A binder for this site on an ATP-grasp domain-containing protein from an unclassified Nocardioides had to cover a largely nonpolar surface of helices and loops while accommodating the charged side chains scattered around it. The starting point was a 65-residue minibinder. All complexes described here were computer models, and the binding outcomes drawn from them were predictions, not measurements.

Target sequence: MSALAALARDERFSWLTPLDRLGGAENKPYQYRRAAAAGVPVPSWIVTTDPDAIPRDGNWVTKPLGPGSFIDGDGNGWIVPTTVADLSEPEIITRVPFILQRQVNATVHARIVTVGQQAWSATLLADELPLDWRLSPAGHHGFTTTPVPENVRELALVASRAVGVGYSAQDWIQDEDGDWWFIDLNPAGQWLFLPEAVATPVTVAIARHIEGRP

Starting binder sequence: DLDIDVDDLDFDGANPYVLREVQILKNAIKYLRKKGEPFSDAFKALLRLLIYLYKEYKKGNFKKF

The two are predicted to dock like this:
Amino acid sequence: MSALAALARDERFSWLTPLDRLGGAENKPYQYRRAAAAGVPVPSWIVTTDPDAIPRDGNWVTKPLGPGSFIDGDGNGWIVPTTVADLSEPEIITRVPFILQRQVNATVHARIVTVGQQAWSATLLADELPLDWRLSPAGHHGFTTTPVPENVRELALVASRAVGVGYSAQDWIQDEDGDWWFIDLNPAGQWLFLPEAVATPVTVAIARHIEGRP
Amino acid sequence: DLDIDVDDLDFDGANPYVLREVQILKNAIKYLRKKGEPFSDAFKALLRLLIYLYKEYKKGNFKKF
Repeated sequence: MSALAALARDERFSWLTPLDRLGGAENKPYQYRRAAAAGVPVPSWIVTTDPDAIPRDGNWVTKPLGPGSFIDGDGNGWIVPTTVADLSEPEIITRVPFILQRQVNATVHARIVTVGQQAWSATLLADELPLDWRLSPAGHHGFTTTPVPENVRELALVASRAVGVGYSAQDWIQDEDGDWWFIDLNPAGQWLFLPEAVATPVTVAIARHIEGRP
Repeated sequence: DLDIDVDDLDFDGANPYVLREVQILKNAIKYLRKKGEPFSDAFKALLRLLIYLYKEYKKGNFKKF
């Protein structure tokens, strides 16, 4: 990290998100702390190595601490899924560095893409999809141009500023009560699978954002 | 050099965070090239930035740690 931190201070290398911010921005506990402190609704979450701190009831999911997807050295894409937690074995949960988060049952999923001070959204009905829609081809192809409410779009911009990124692909969910929840932020997330009416203006915004930096 | 295939600009060995930013840039360039006019100016701006980053990479910046 020290050599990376020294390189990241060179402004010539920071056109969307400064390199010294990317490591922190990809960390889910960091995202959740920063977003929640700024007023973004985040489902309750716990990171612990103490089996006695694991909740004994309620519905929870487990998530990786870092990115939920990556590209390996051969160009293959991988997903680290969100899964329902088995609370009956707390010592197993605490053996690896996971986030335990209160499960929110989605009726709608949203991808919200932020570029600078602008944001676009596409939504996906959760009906008949797995818990982690990324595991389903139908999930990727089911996004439509129906937007999130304006206040949710504004909160996504708050989350982006709180985390300190110039680009983000955020995942949000709406629950059965109609409330919206921030789930994930990826400062290098994909956007081109979204409907063209969203993908095109995002791409143009990326280009215009970069043009403002010599 | 508007005909450069951006996937031929090899940043292998660069810092993983640089690789992430470069991949966003390459994807945006390919998308805008395909769209053509009226996106020609945006395409050219992104391509110039990618070429600048590649020149810096060839100078030995952005090495893997």

Each mutant was made from, and compared with, the working design, meaning the best binder found up to that point.

The first mutant carried Leu32Phe, at a position in binder helix 1 that rested against target Thr203. The prediction was that, should this substitution be made, recognition of the target would deteriorate sharply. No reliable bound arrangement emerged. The space beside Thr203 may have suited a branched aliphatic side chain but not a larger, rigid ring.

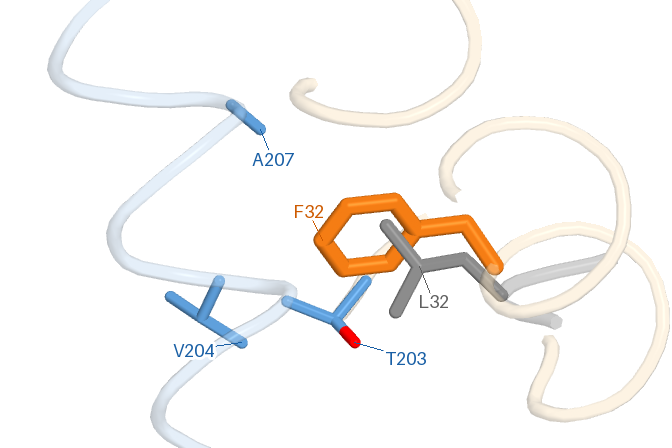
Leu32Phe near target Thr203, Val204 and Ala207, with the old side chain in gray, the new one in orange and target residues in blue. Here and below, any dashes link polar atoms that lie close in one sampled model; the text follows the consensus of the predictions, so the two can differ.

Lys35Glu and Leu46Met were introduced together. Binder Lys35, in helix 1, had formed a salt bridge with target Glu196, and Leu46, in helix 2, had lain against target Ala207. Modeling suggested that the binder lost much of its affinity, and its placement became uncertain. Putting one carboxylate opposite another was a plausible cause, although the more flexible methionine could also have contributed.

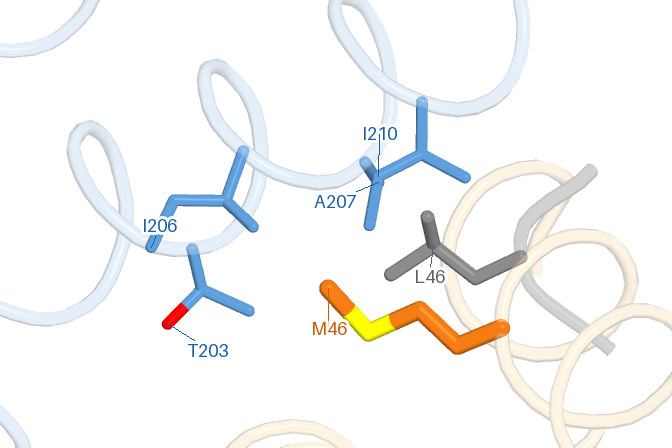
Leu46Met beside target Thr203, Ile206, Ala207 and Ile210.

The next mutant combined Pro16Arg, in helix 1, with Ala42Asp, in helix 2. The proline had no persistent partner, and the alanine only grazed target Ala207. Compared with the working design, this pair produced tighter predicted binding and was carried forward. Binder Arg16 formed a salt bridge with target Glu26, while Asp42 met target Ala207 and paired with Arg208. The binder also shifted: its Glu21 gained contact and a backbone hydrogen bond with target Leu16, its Ile24 reached target Ile206, and its Phe39 left target Thr200 and Val204. Complementary charges at underused positions probably helped, but neither substitution could be credited alone.

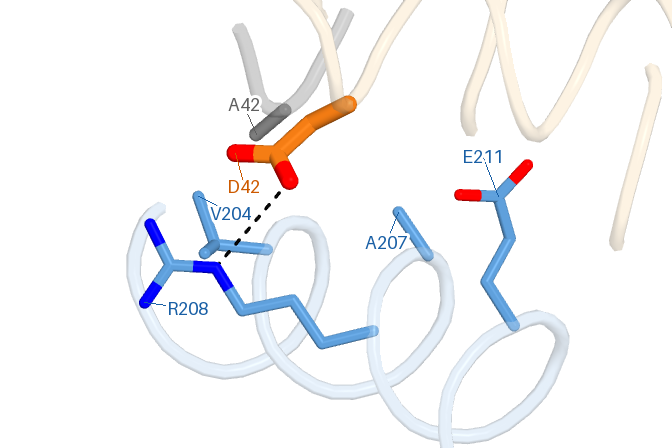
Ala42Asp among target Val204, Ala207, Arg208 and Glu211.

Gln23Asn shortened a helix 1 residue that brushed target Ile71, and the accompanying Leu53Ile altered a helix 2 residue lying on target Trp15. The main finding was that the pair strengthened the modeled interaction, and both entered the working design. Binder Asn23 settled more fully against Ile71, and Ile53 kept the Trp15 contact. A subtly better fit was possible, though these small changes did not clearly explain the gain.

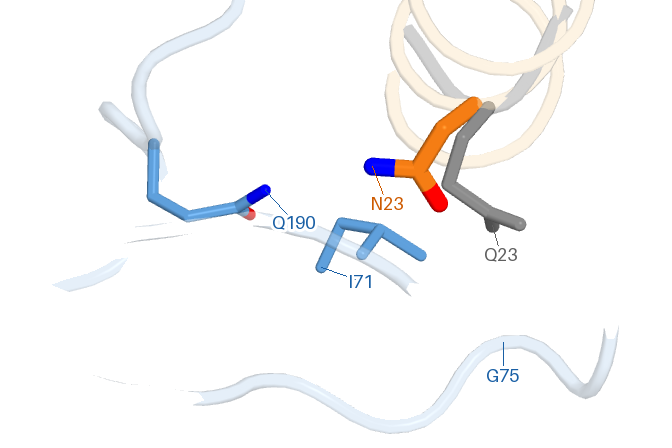
Gln23Asn near target Ile71, Gly75 and Gln190.

Leu32Tyr again changed the neighbor of target Thr203, this time with Asp41Asn, at a helix 2 position in marginal contact with target Arg213. Once these substitutions were made, the predicted interaction was severely undermined, and no dependable complex was obtained. Since phenylalanine alone had behaved similarly at binder position 32, the aromatic ring was the likelier cause, though the lost charge may have mattered too.

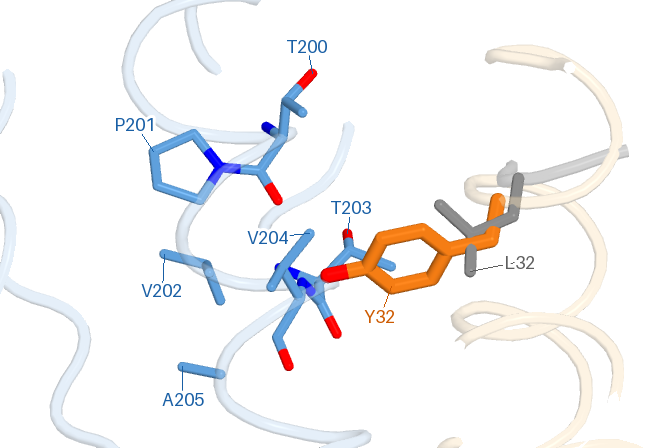
Leu32Tyr, overlaid on the earlier design's pose, near target Thr200, Thr203 and Val204.

Glu21Gln and Ala28Met both lay in helix 1. Binder Glu21 had touched target Trp15, Leu16 and Leu19 and hydrogen-bonded to the backbone of Leu16 and Thr17, while Ala28 had faced target Trp191. Recognition was expected to deteriorate greatly with these changes, and the model found no convincing placement. An amide may have been a poorer acceptor for backbone NH groups than a carboxylate, or methionine may have been too long to fit against the tryptophan.

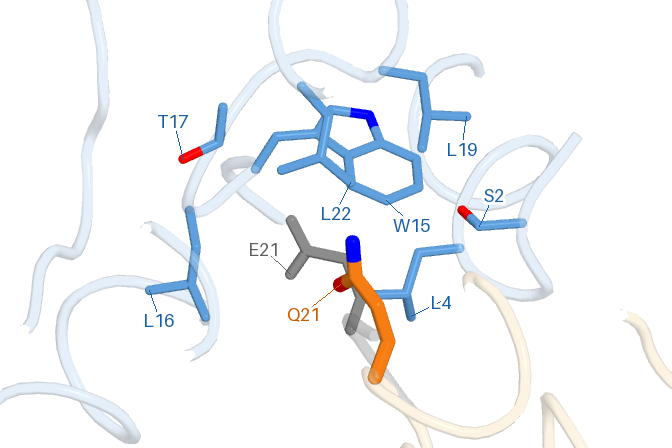
Glu21Gln beside target Trp15, Leu16, Thr17 and Leu19.

Tyr31Phe was then paired with Leu49Glu. In helix 1, binder Tyr31 had nestled among target Leu192, Ala199, Thr200 and Thr203, hydrogen-bonding to the side chain and backbone of Thr200. In helix 2, Leu49 had contacted target Phe13 and Ile210. Modeling suggested a large loss of affinity, with no trustworthy binding geometry. Burying a charge between nonpolar residues was probably costly, and removal of the tyrosine hydroxyl may have added to that cost.

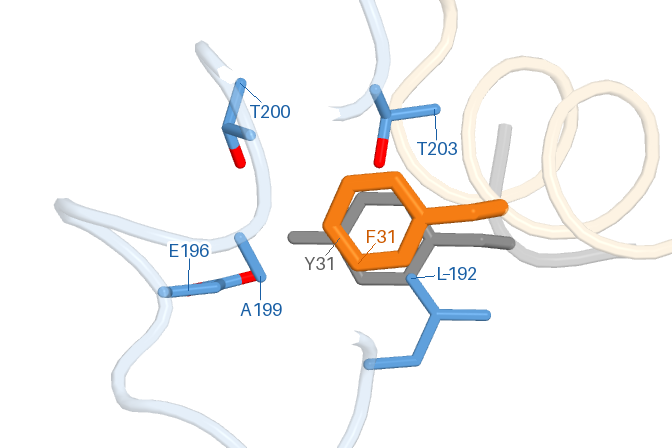
Tyr31Phe among target Leu192, Glu196, Ala199, Thr200 and Thr203.

Another mutant joined Tyr31Phe to Glu21Arg, changing the binder residues that hydrogen-bonded to target Thr200 and to the Leu16–Thr17 backbone, respectively. Relative to the working design, it gave far looser predicted binding. Binder Phe31 kept the tyrosine's nonpolar contacts but not its hydrogen bonds, and Arg21 retained only a contact with target Leu16. Binder Ile24 also lost target Leu16, Tyr167 and Ile206. The missing hydrogen bonds at both sites offered a likely explanation, but their shares could not be separated.

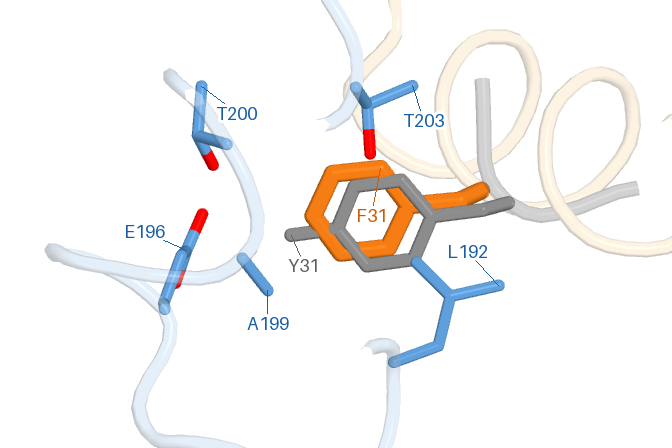
Tyr31Phe, from the mutant also carrying Glu21Arg, near target Leu192, Ala199, Thr200 and Thr203.

Tyr17Asn and Asn27Gln followed, both in helix 1. The tyrosine had covered target Leu22 and Gly23, and the asparagine had skimmed target Gln190, Trp191 and Leu192. In the model, the pair left the strength of the interaction essentially alone, and it was not adopted. Binder Asn17 touched target Leu19 and Leu22 and hydrogen-bonded to the Leu19 backbone, while Gln27 hydrogen-bonded to target Gln190 and leaned on Trp191. The new polar contacts may have offset the loss of the ring.

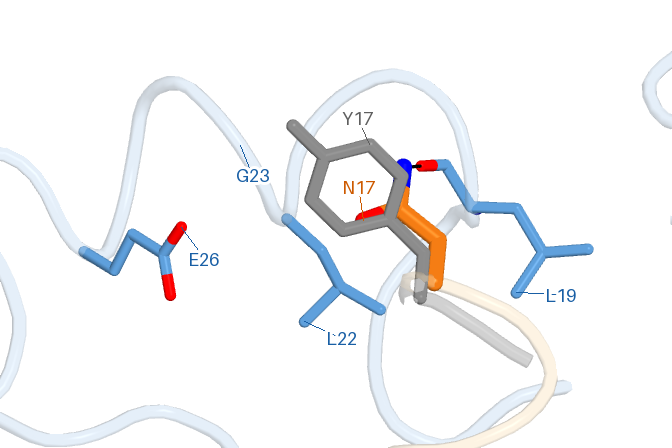
Tyr17Asn near target Leu19, Leu22, Gly23 and Glu26.

Ala45Thr and Leu46Asn altered adjacent helix 2 residues that had contacted target Glu211 and Ala207, respectively. Once both were made, the computed interaction was badly weakened. Binder Thr45 had no stable partner, and Asn46 hydrogen-bonded to the backbone of target Ile210. Binder Leu25 gained a contact with Ile210, but Asp42 lost its contact with target Ala207. The hydrogen bond apparently did not repay the loss of close nonpolar contact along this target helix.

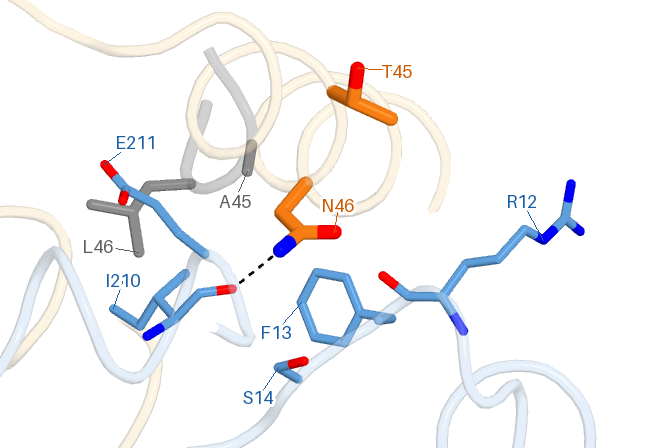
Leu46Asn and Ala45Thr, with the old binder overlaid on the new pose, near target Phe13, Ile210 and Glu211.

Glu21Ser, at the residue bound to the target Leu16–Thr17 backbone, was combined with Asp41Asn, at the residue just reaching target Arg213. Recognition was predicted to deteriorate markedly. Binder Ser21 made only glancing contact with target Leu19 and Leu22, and Asn41 remained at the fringe of Arg213. Binder Phe39 regained target Thr200 and Val204, but Ile24 lost target Leu16 and Ile206, and Phe62 lost target Trp15. Serine was probably too short to anchor the loop. Glutamine, arginine and serine had all fared poorly at position 21, though always alongside another substitution.

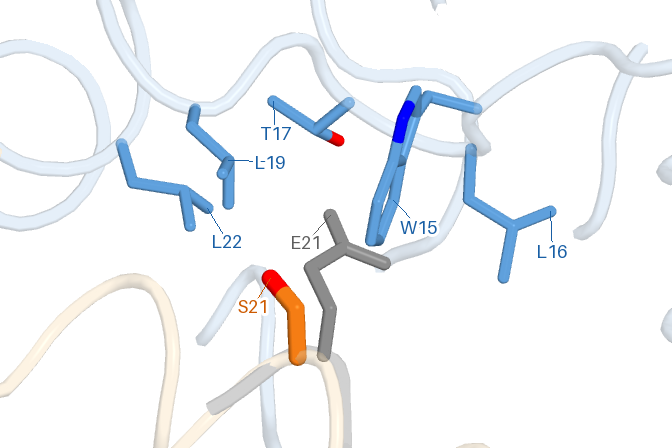
Glu21Ser near target Trp15, Leu16, Thr17, Leu19 and Leu22.

Ile24Tyr was tested alone, at a helix 1 position surrounded by target Leu16, Tyr167, Ala188, Trp191 and Ile206. Modeling suggested that the binder lost a great deal of affinity. Tyr24 touched Ala188 and hydrogen-bonded to its backbone but gave up the rest of the pocket. Binder Tyr17 also lost target Gly23, Glu21 lost its bond to target Thr17, and Phe62 left target Trp15. The long polar ring seemed unable to seat where the compact isoleucine had.

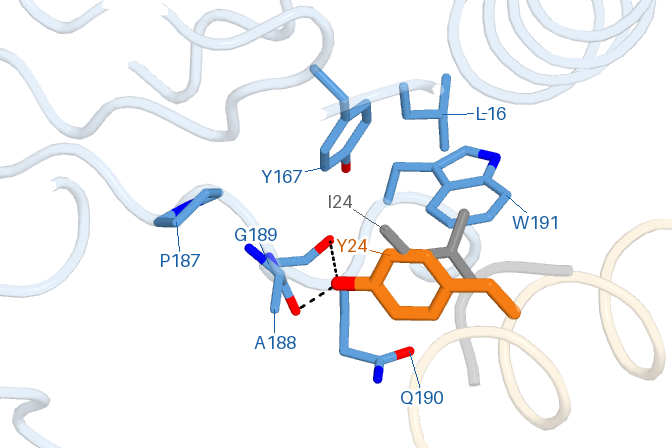
Ile24Tyr among target Leu16, Tyr167, Ala188 and Trp191.

Phe62Ile changed a residue in the binder's C-terminal loop that had lain against target Leu4 and Trp15. Compared with the working design, it produced much looser modeled binding. Ile62 merely grazed target Ala3, and new contacts of binder Glu21 with target Leu22 and binder Phe65 with target Leu19 did not compensate. This position appeared to need the reach and flat face of a ring as well as hydrophobicity.

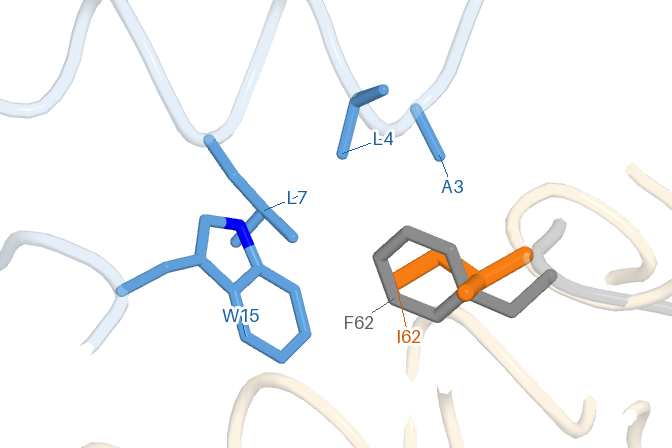
Phe62Ile near target Ala3, Leu4, Leu7 and Trp15.

Tyr52Phe removed the hydroxyl from a helix 2 residue then touching target Glu11. The result was that the predicted interaction stayed about as strong, and the working design was kept. Binder Phe52 lay against target Phe13 instead, suggesting that the hydroxyl contributed little here.

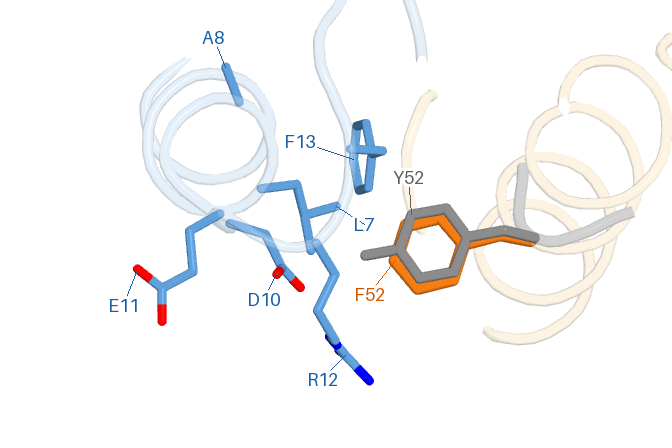
Tyr52Phe near target Asp10, Glu11, Arg12 and Phe13.

Leu49Phe enlarged the helix 2 residue lying against target Phe13 and Ile210. Once it was made, the modeled interaction was strengthened, and the substitution was retained. Binder Phe49 kept both partners and added target Trp15. Binder Asn15, Tyr17 and Val18 gained contacts with target Leu4, Met1 and Leu19, respectively, although the backbone hydrogen bonds from Glu21 to target Thr17 and from Tyr31 to target Thr200 were lost. The ring probably filled this aromatic recess more completely than leucine.

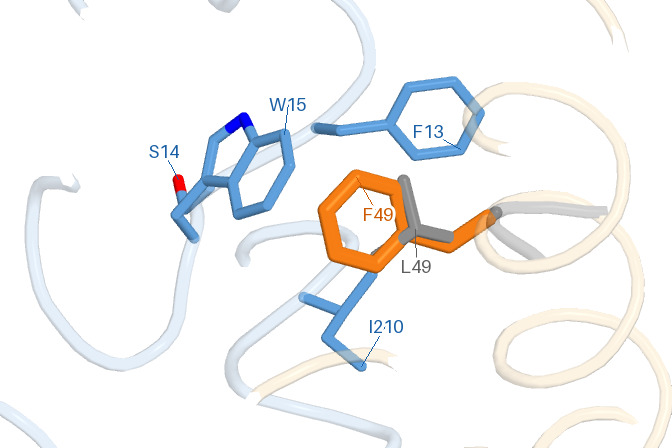
Leu49Phe among target Phe13, Ser14, Trp15 and Ile210.

This mutant was the best design overall, carrying Pro16Arg, Gln23Asn, Ala42Asp, Leu49Phe and Leu53Ile. Its interface was modeled with confidence, and it was predicted to bind far better than the starting design.

Final binder sequence: DLDIDVDDLDFDGANRYVLREVNILKNAIKYLRKKGEPFSDDFKALLRFLIYIYKEYKKGNFKKF

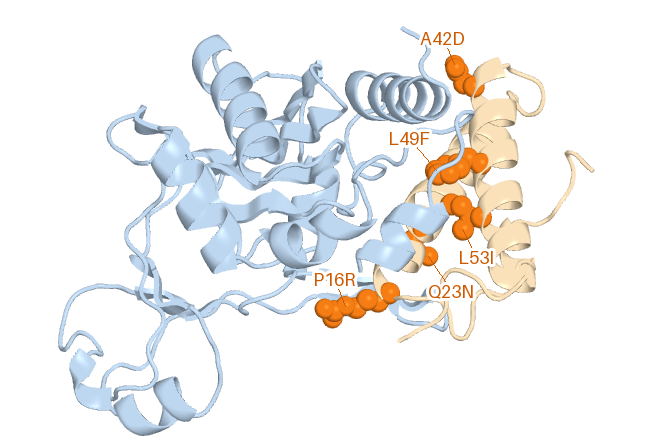
The final complex, with the target in pale blue, the binder in pale orange and side chains differing from the start as orange spheres.

Taken together, the predictions favored nonpolar side chains matched in shape to each part of the site. Single substitutions supported isoleucine at binder position 24 in the pocket by target Trp191, leucine at 32 against target Thr203, and phenylalanine at 49 and 62 around target Trp15. Paired substitutions gave less direct support to small Ala28 and Ala45, nonpolar Leu46, and the hydrogen bonds of Glu21 to the target Leu16 backbone and Tyr31 to target Thr200.

The favored design also matched charges, with binder Arg20, Lys35 and Arg48 opposite target Glu26, Glu196 and Glu211, and binder Asp42 opposite target Arg208 and Arg213. The Arg16 salt bridge was not among its final contacts. Binder positions 17, 27 and 52 tolerated the changes tried. The predictions argued against rings at 24 and 32, against losing the ring at 62 and, more tentatively, against acids at 35 or 49 and against trading nonpolar enclosure for an isolated hydrogen bond.